Client: An arginine sits between a leucine and a phenylalanine on one strand of my target, a DNA methylase from Bacteroidota, possibly just one domain. I have a nanobody designed against that area.

Target: MRRLYKKYLNTYAAVHRNNSTKAEVRLWCEVLRKRQLRGFRFRRQVPLGKFIADFYCQELNLVIEVDGYTHDTYLETIENDREKDAFFERMNLKVLRFSDDQVFNNIDDIREVLENYASSFPEKK

Starting nanobody: EVQLVESGGGVVQPGGSLRLSCVASRIPVSLVNIAWYRQTPGNQRDWLATIYNNGRIRYADSVKGRFTVSRDNAKNTVYLQMNSLRPEDTALYYCRDNLNDYWGQGTLVTVSS

Predicted structure:
């Protein structure tokens, strides 16, 4: 169980990364990395329990997920996302899930949504 | 700052229908989770439904089959369609931005004969 489950998670993460890597890279580079969101530190591909979060900021209690088009059509992936979201809700985490299309076409709006959310927290230096 | 304005409340007979609107400003409704609540005097606010930014919708058991949530991104508006209304649906109805914990001011629905 333990070793097979870890292999499943690593394979799942690799497939997820390949299917949405461009959008994840853009969101990371333009909005999240190097503390550019009001000084808050985001980490990539973060293990949280048995799940992998695309982006996570502990101080904001925030998980950000980027889903590709093919990702949304696979039943197993949809069921895993539902379980993952339920887990994050139980941990009192805020979760935002953006599509590749939203990242590519609405990146400035995404930045404003995230900056507005972060503005209710003390800014980091 | 985010603002949410509810409208569409009014007086309706039992069995009737109403459509509530939640118009957002300064935040795209497609990028946040919007929820509907209602409150009767002297009670806590009751959750009714949530539309998530990815388009998923969840309903409270008390309103499943009678209430429907929809979203119009071009108008930056979330709707609550209420059918088969009952006197116990009389309440002040709120929408909420669950990311920022911001509430609208509410719209009153009265169901009476």
């Amino acid at each position: 169980m333990r070793r097979l489950y870890k292999k499943y998670l690593n394979t799942y993460a690799a497939v997820h990364r390949n299917n949405s890597t461009k959008a994840e890279v853009r969101l990371w580079c333009e909005v999240l990395r190097k503390r550019q969101l009001r000084g808050f530190r985001f980490r990539r591909q973060v293990p949280l329990g048995k799940f992998i979060a695309d982006f996570y900021c502990q101080e904001l209690n925030l998980v950000i997920e980027v889903d590709g088009y093919t990702h949304d059509t696979y039943l197993e992936t949809i069921e895993n996302d539902r379980e993952k979201d339920a887990f994050f809700e139980r941990m009192n985490l805020k979760v935002l899930r953006f599509s590749d299309d939203q990242v590519f076409n609405n990146i400035d709006d995404i930045r404003e949504v995230l900056e507005n959310y972060a503005s209710s927290f003390p800014e980091k230096k | 700052e985010v603002q949410l304005v509810e409208s569409g409340g009014g007086v309706v007979q039992p069995g009737g229908s109403l459509r509530l609107s939640c118009v957002a400003s300064r935040i795209p409704v497609s990028l946040v989770n919007i929820a509907w609540y209602r409150q009767t005097p002297g009670n806590q606010r009751d959750w009714l439904a949530t539309i998530y930014n990815n388009g998923r919708i969840r309903y409270a058991d008390s309103v499943k089959g009678r209430f429907t949530v929809s979203r119009d991104n071009a108008k930056n508006t979330v709707y609550l369609q209420m059918n088969s209304l009952r006197p116990e649906d009389t309440a002040l109805y709120y929408c909420r931005d669950n990311l920022n914990d911001y509430w609208g001011q509410g719209t009153l629905v009265t169901v009476s004969s």

Consultant: That is the target's R97, counting sequentially along each chain rather than by an antibody scheme. Every structure and binding effect here is computed, not measured. Each mutant is built on, and compared with, the best design so far, which I call the reference.

Client: Take Y52R in the binder's CDR2, where the tyrosine has no steady target contact. Is it a stronger or weaker binder?

Consultant: A far weaker one is predicted, with no reliable pose. Contacts don't explain this; the ring may support its own loop.

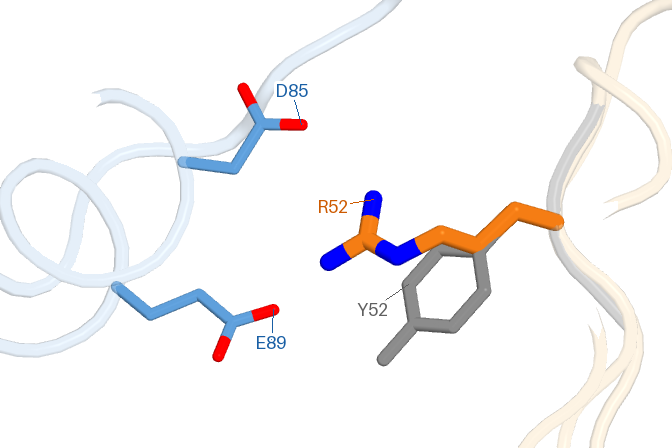
Y52R laid onto the reference pose near target D85 and E89, with the old side chain gray, the new one orange and target residues blue. In every panel, a dashed line is a polar contact in that particular model; the text counts only contacts that most of the models share.

Client: The binder's D101, in CDR3, forms a salt bridge with target K94. Which way does binding move with D101G?

Consultant: Sharply downward in the prediction, and the binding position becomes uncertain. Glycine cannot pair with lysine's charge and may also loosen the loop.

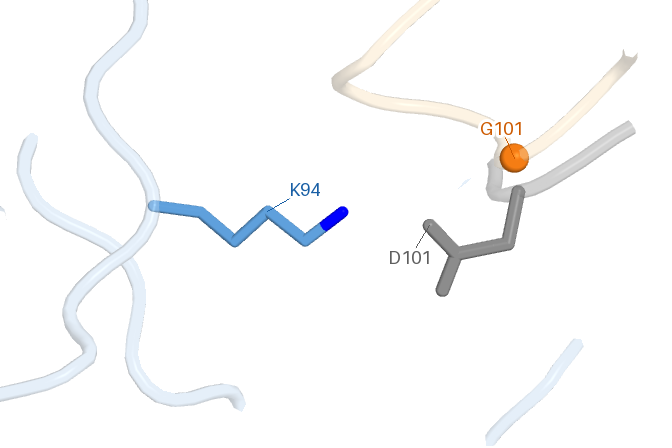
D101G beside target K94.

Client: In CDR1, binder S30 hydrogen-bonds through its backbone to target Q102. How does S30T affect the bound state?

Consultant: The modelled complex is destabilised and its pose doubtful. Threonine keeps the same backbone, so that bond offers no explanation; perhaps the added methyl crowds the loop.

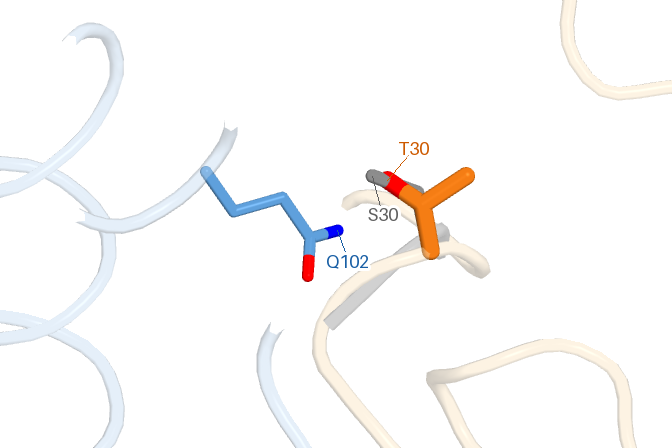
S30T beside target Q102.

Client: Is Y52P, replacing that tyrosine without steady contacts, stronger or weaker?

Consultant: Much weaker, as computed, with no dependable arrangement. Proline constrains the backbone, but since arginine also fares badly, losing the ring may be the shared cause.

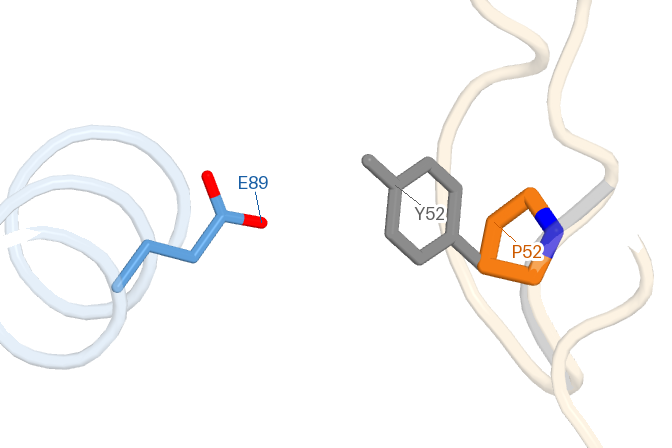
Y52P overlaid on the reference pose near target E89.

Client: Binder P28 in CDR1 only grazes target V113. Where does P28Y take binding?

Consultant: Steeply down, by prediction, without a trustworthy pose. A large ring may not fit this close to the target's helix.

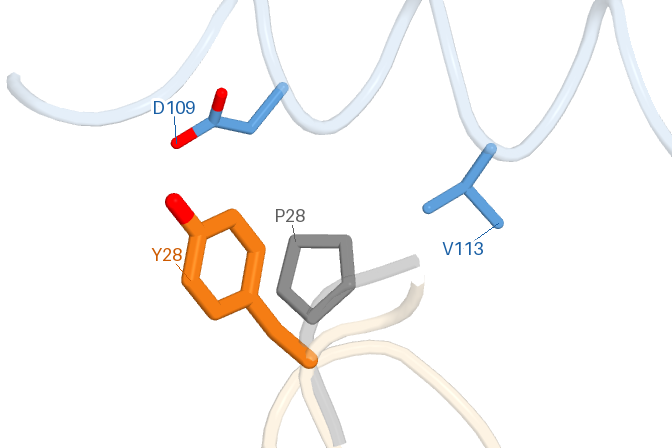
P28Y with target D109 and V113.

Client: Binder L31, also in CDR1, rests against target F98, Q102, D109, I110 and V113. What does L31F do to the complex?

Consultant: It is predicted to destabilise it greatly, leaving the placement unresolved. The patch is partly hydrophobic, but a broad, rigid ring probably fits it less well than leucine.

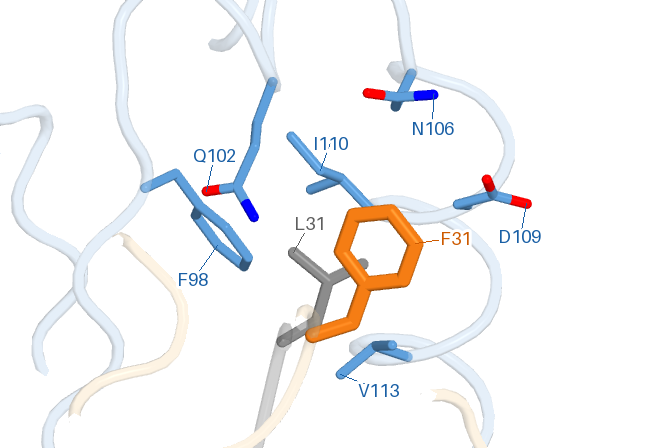
L31F among target F98, Q102, D109, I110 and V113.

Client: And L31I, at the same patch: stronger or weaker?

Consultant: Weaker in the model, though less drastically, and again the pose is uncertain. Isoleucine matches leucine's size but branches nearer the backbone, so shape seems to matter beyond greasiness.

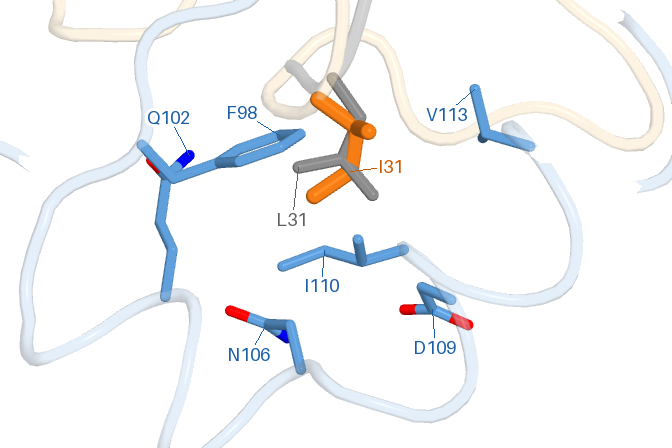
L31I facing target F98, Q102, D109, I110 and V113.

Client: The binder's L99 in CDR3 lies against target L96 and Y117. Which direction does binding go with L99V?

Consultant: Far downward, as predicted, and no convincing pose emerges. Valine is shorter and branches earlier, so it may not span those two hydrophobic side chains.

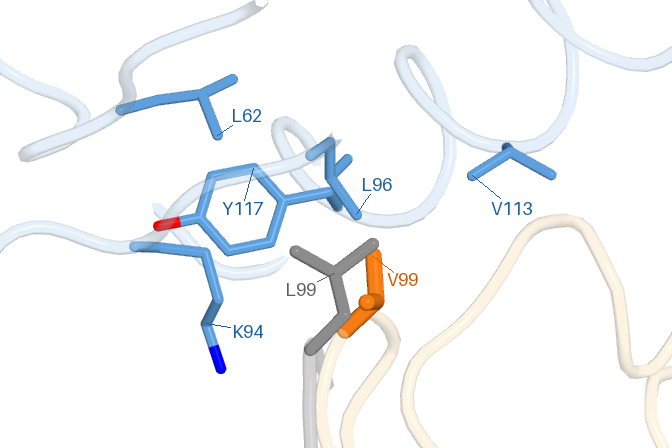
L99V near target K94, L96 and Y117.

Client: Consider P28A, N33T and N53E together. Binder P28 brushes target V113, and N33, also in CDR1, brushes V95. N53 in CDR2 leans on target R97 and hydrogen-bonds to its backbone. What happens to the bound state?

Consultant: It is greatly stabilised in the prediction, and this mutant becomes the reference. E53 keeps the bond to R97's backbone, packs against target L96 and F98, and gains a backbone hydrogen bond with Q102. A28 has no steady contact, while T33 skims V95 and L96. Elsewhere, binder I27, Y52 and N54 now meet target V113, R97 and S99 respectively, and L31 leaves I110. The longer side chain at 53 may seat CDR2 better along the strand, but no substitution can be credited alone.

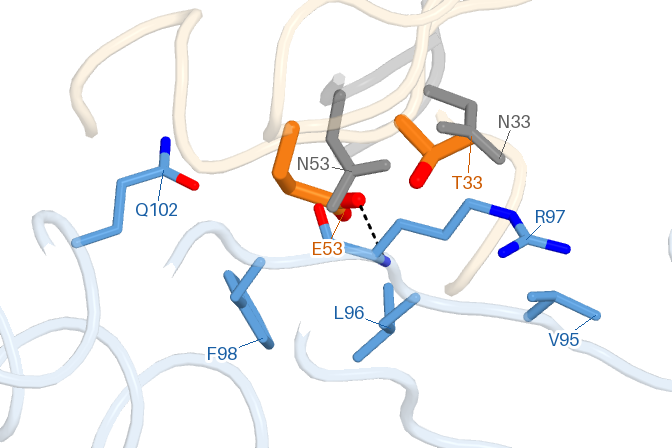
N53E and N33T along target V95, L96, R97, F98 and Q102.

Client: Now S30A, L31F and L99I. In this reference, binder S30 bonds through its backbone to target Q102, L31 touches F98 and D109, and L99 touches L96 and Y117. Stronger or weaker?

Consultant: Weaker, as modelled. Yet A30 keeps the hydrogen bond, I99 keeps both partners, and F31 adds target Q102, N106 and I110. The contacts don't account for the decline, though a poorer fit at either leucine position could.

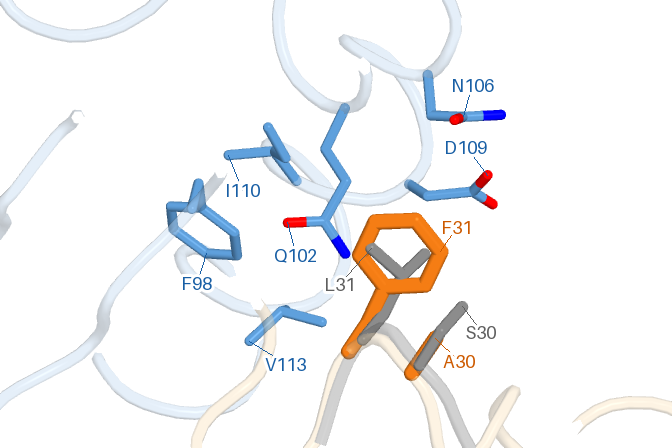
L31F and S30A near target F98, Q102, N106, D109 and I110.

Client: What about N54S, R58F and L99N? Binder N54 hydrogen-bonds to target D67, pairs backbones with R97, and packs against R97, F98 and S99. R58, also in CDR2, touches target D85 and forms a salt bridge with E89. L99 sits on L96 and Y117. Which way does binding move?

Consultant: Predicted binding falls a long way, with no credible pose. Serine may not reach D67, phenylalanine cannot form the salt bridge, and asparagine puts a polar group on a hydrophobic patch. Any of these could be responsible.

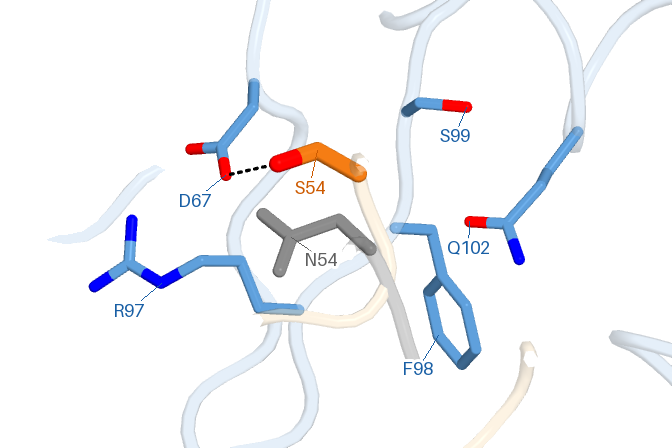
N54S with target D67, R97, F98 and S99.

Client: Binder N100 in CDR3 makes only glancing contact with target Y117. How does N100I affect the complex?

Consultant: The computed complex is severely destabilised, its geometry uncertain. So light a contact doesn't explain that; the loop may need a backbone turn that asparagine adopts more easily than isoleucine.

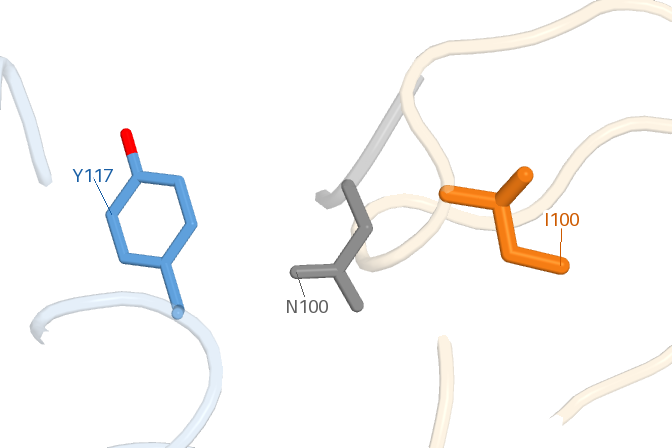
N100I overlaid on the reference pose beside target Y117.

Client: Is L99F, replacing the leucine against target L96 and Y117, a stronger binder or a weaker one?

Consultant: A much weaker one is expected, and no pose is well supported. With valine also faring poorly, and isoleucine and asparagine appearing only in weaker combinations, I infer that this spot prefers leucine's particular shape.

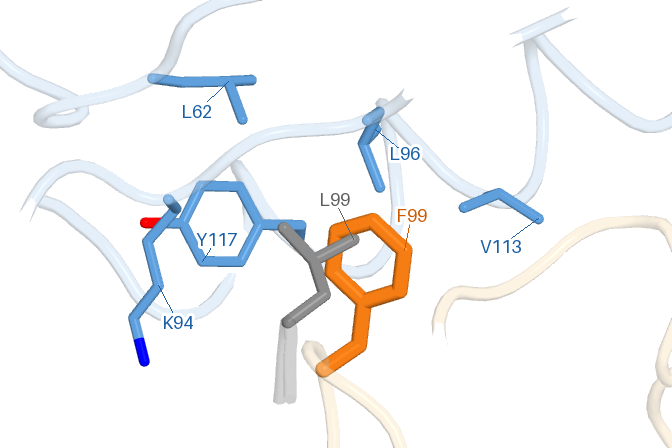
L99F overlaid on the reference pose near target K94, L96 and Y117.

Client: Take T33N, E53N and R58Y. Binder T33 skims target V95 and L96. E53 packs against L96 and F98 and bonds with R97's backbone and Q102. R58 touches D85 and pairs with E89. Where does binding go?

Consultant: Far down in the prediction, without a settled pose. Restoring both asparagines probably undoes some of the earlier gain, while tyrosine gives up the charge facing E89. Their shares can't be separated.

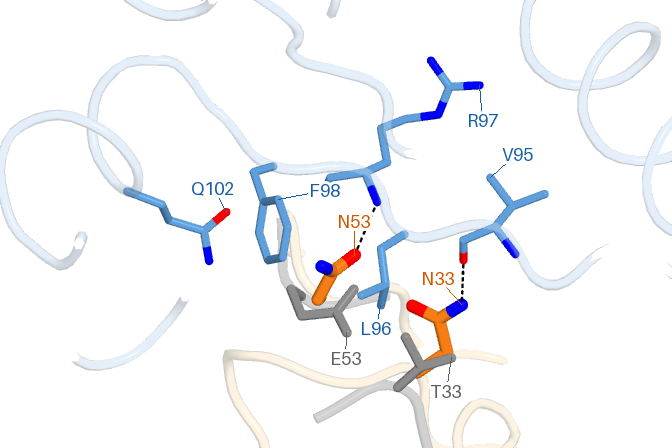
E53N and T33N along target V95, L96, R97, F98 and Q102.

Client: And E53Q alone, replacing that glutamate against target L96, F98, R97's backbone and Q102? What is its impact on the bound state?

Consultant: The bound state is predicted to be stabilised, and this mutant is the new reference. Q53 keeps those contacts, packs against R97, and adds a backbone-to-backbone hydrogen bond with it, although binder L31 loses target F98. Glutamine has glutamate's reach, but its neutral amide can donate hydrogen bonds and is easier to bury, which probably suits this partly hydrophobic strand.

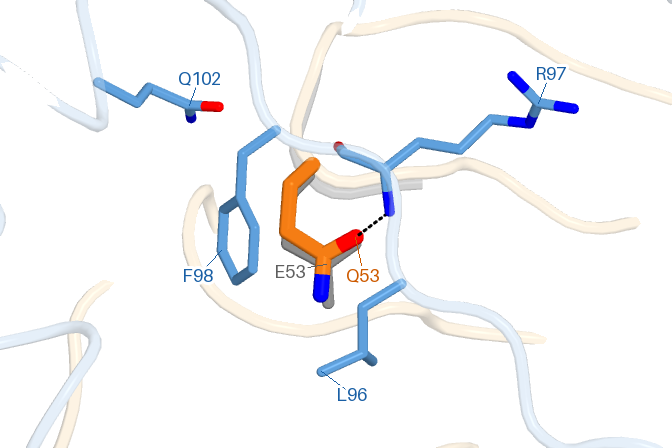
E53Q against target L96, R97, F98 and Q102.

Client: Binder N54 still bonds to target D67 and R97's backbone, and lies against R97, F98 and S99. Is N54D stronger or weaker?

Consultant: Far weaker, by prediction, with no reliable placement. Aspartate would face D67 with a like charge and no side-chain donor. Together with the serine-containing mutant, this suggests a need for a donor of asparagine's length.

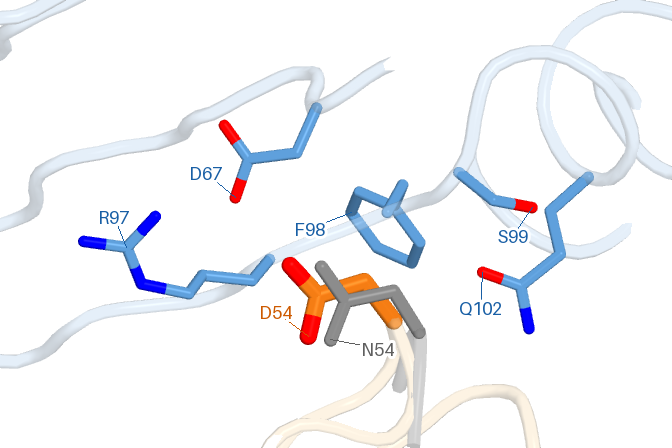
N54D overlaid on the reference pose near target D67, R97, F98 and S99.

Client: Consider T33W, Q53L and R56N. Binder T33 now hydrogen-bonds to target V95's backbone, and Q53 packs along L96 to F98, bonding with R97 and Q102. R56 in CDR2 forms a salt bridge with target D81 but lies near the like-charged R97. Which way does binding move?

Consultant: Strongly downward in the model, and the pose is in doubt. Tryptophan may crowd the strand, leucine's side chain cannot hydrogen-bond, and asparagine surrenders the salt bridge. Any relief from repulsion seems insufficient, but the culprit isn't isolated.

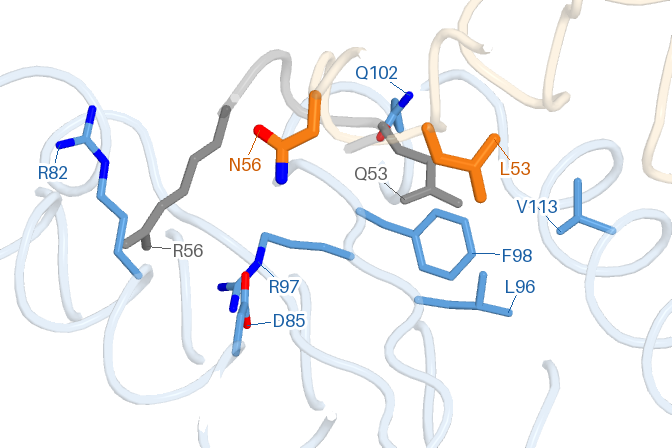
Q53L and R56N with target R82, D85, L96, R97, F98 and Q102.

Client: What do Y52Q, Q53D and R56W do to the complex? Binder Y52 now rests on target V95 and R97, Q53 lies along L96 to F98 and bonds with R97 and Q102, and R56 pairs with D81.

Consultant: They are predicted to destabilise it heavily, leaving no dependable pose. The mutant loses the ring at 52, has a shorter, charged side chain at 53, and drops the positive charge at 56. Each plausibly contributes.

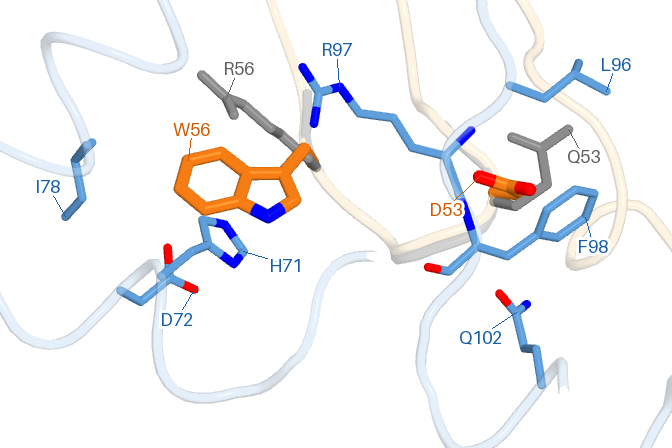
R56W and Q53D overlaid on the reference pose near target H71, D72, I78, L96, R97 and F98.

Client: Which design is best overall, and what does this target want?

Consultant: The best carries P28A, N33T and N53Q relative to the start. Its modelled interface is confident, and it is predicted to bind far better.

Final nanobody: EVQLVESGGGVVQPGGSLRLSCVASRIAVSLVTIAWYRQTPGNQRDWLATIYQNGRIRYADSVKGRFTVSRDNAKNTVYLQMNSLRPEDTALYYCRDNLNDYWGQGTLVTVSS

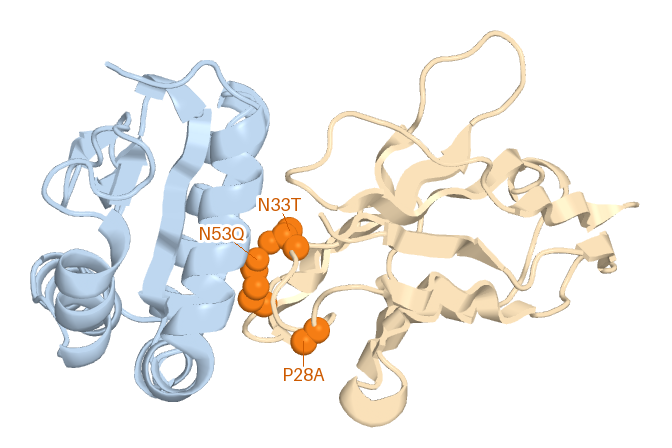
The whole final complex, with the target pale blue, the binder pale orange and the side chains that differ from the start as orange spheres.

Consultant: The predictions favor a binder that follows the target's strand from K94 to S99. At its centre they favor neutral amides: glutamine at binder position 53 to reach along L96 to F98 and bond with R97's backbone, and asparagine at 54 to bond with target D67. Beside them, the binder's Y52 covers V95 and R97, and T33 bonds to V95's backbone.

Around that core, they favor complementary charges, with binder D101 facing target K94, R56 facing D81 and R58 facing E89, though the arginines change only in combinations. They also favor leucine at binder positions 31 and 99, against target D109 and the L96–Y117 patch respectively. They argue against an acid at 54, bulky rings at 28, 31 or 99, and early-branching side chains at 30, 31, 99 or 100, even where the original residue hardly touches the target.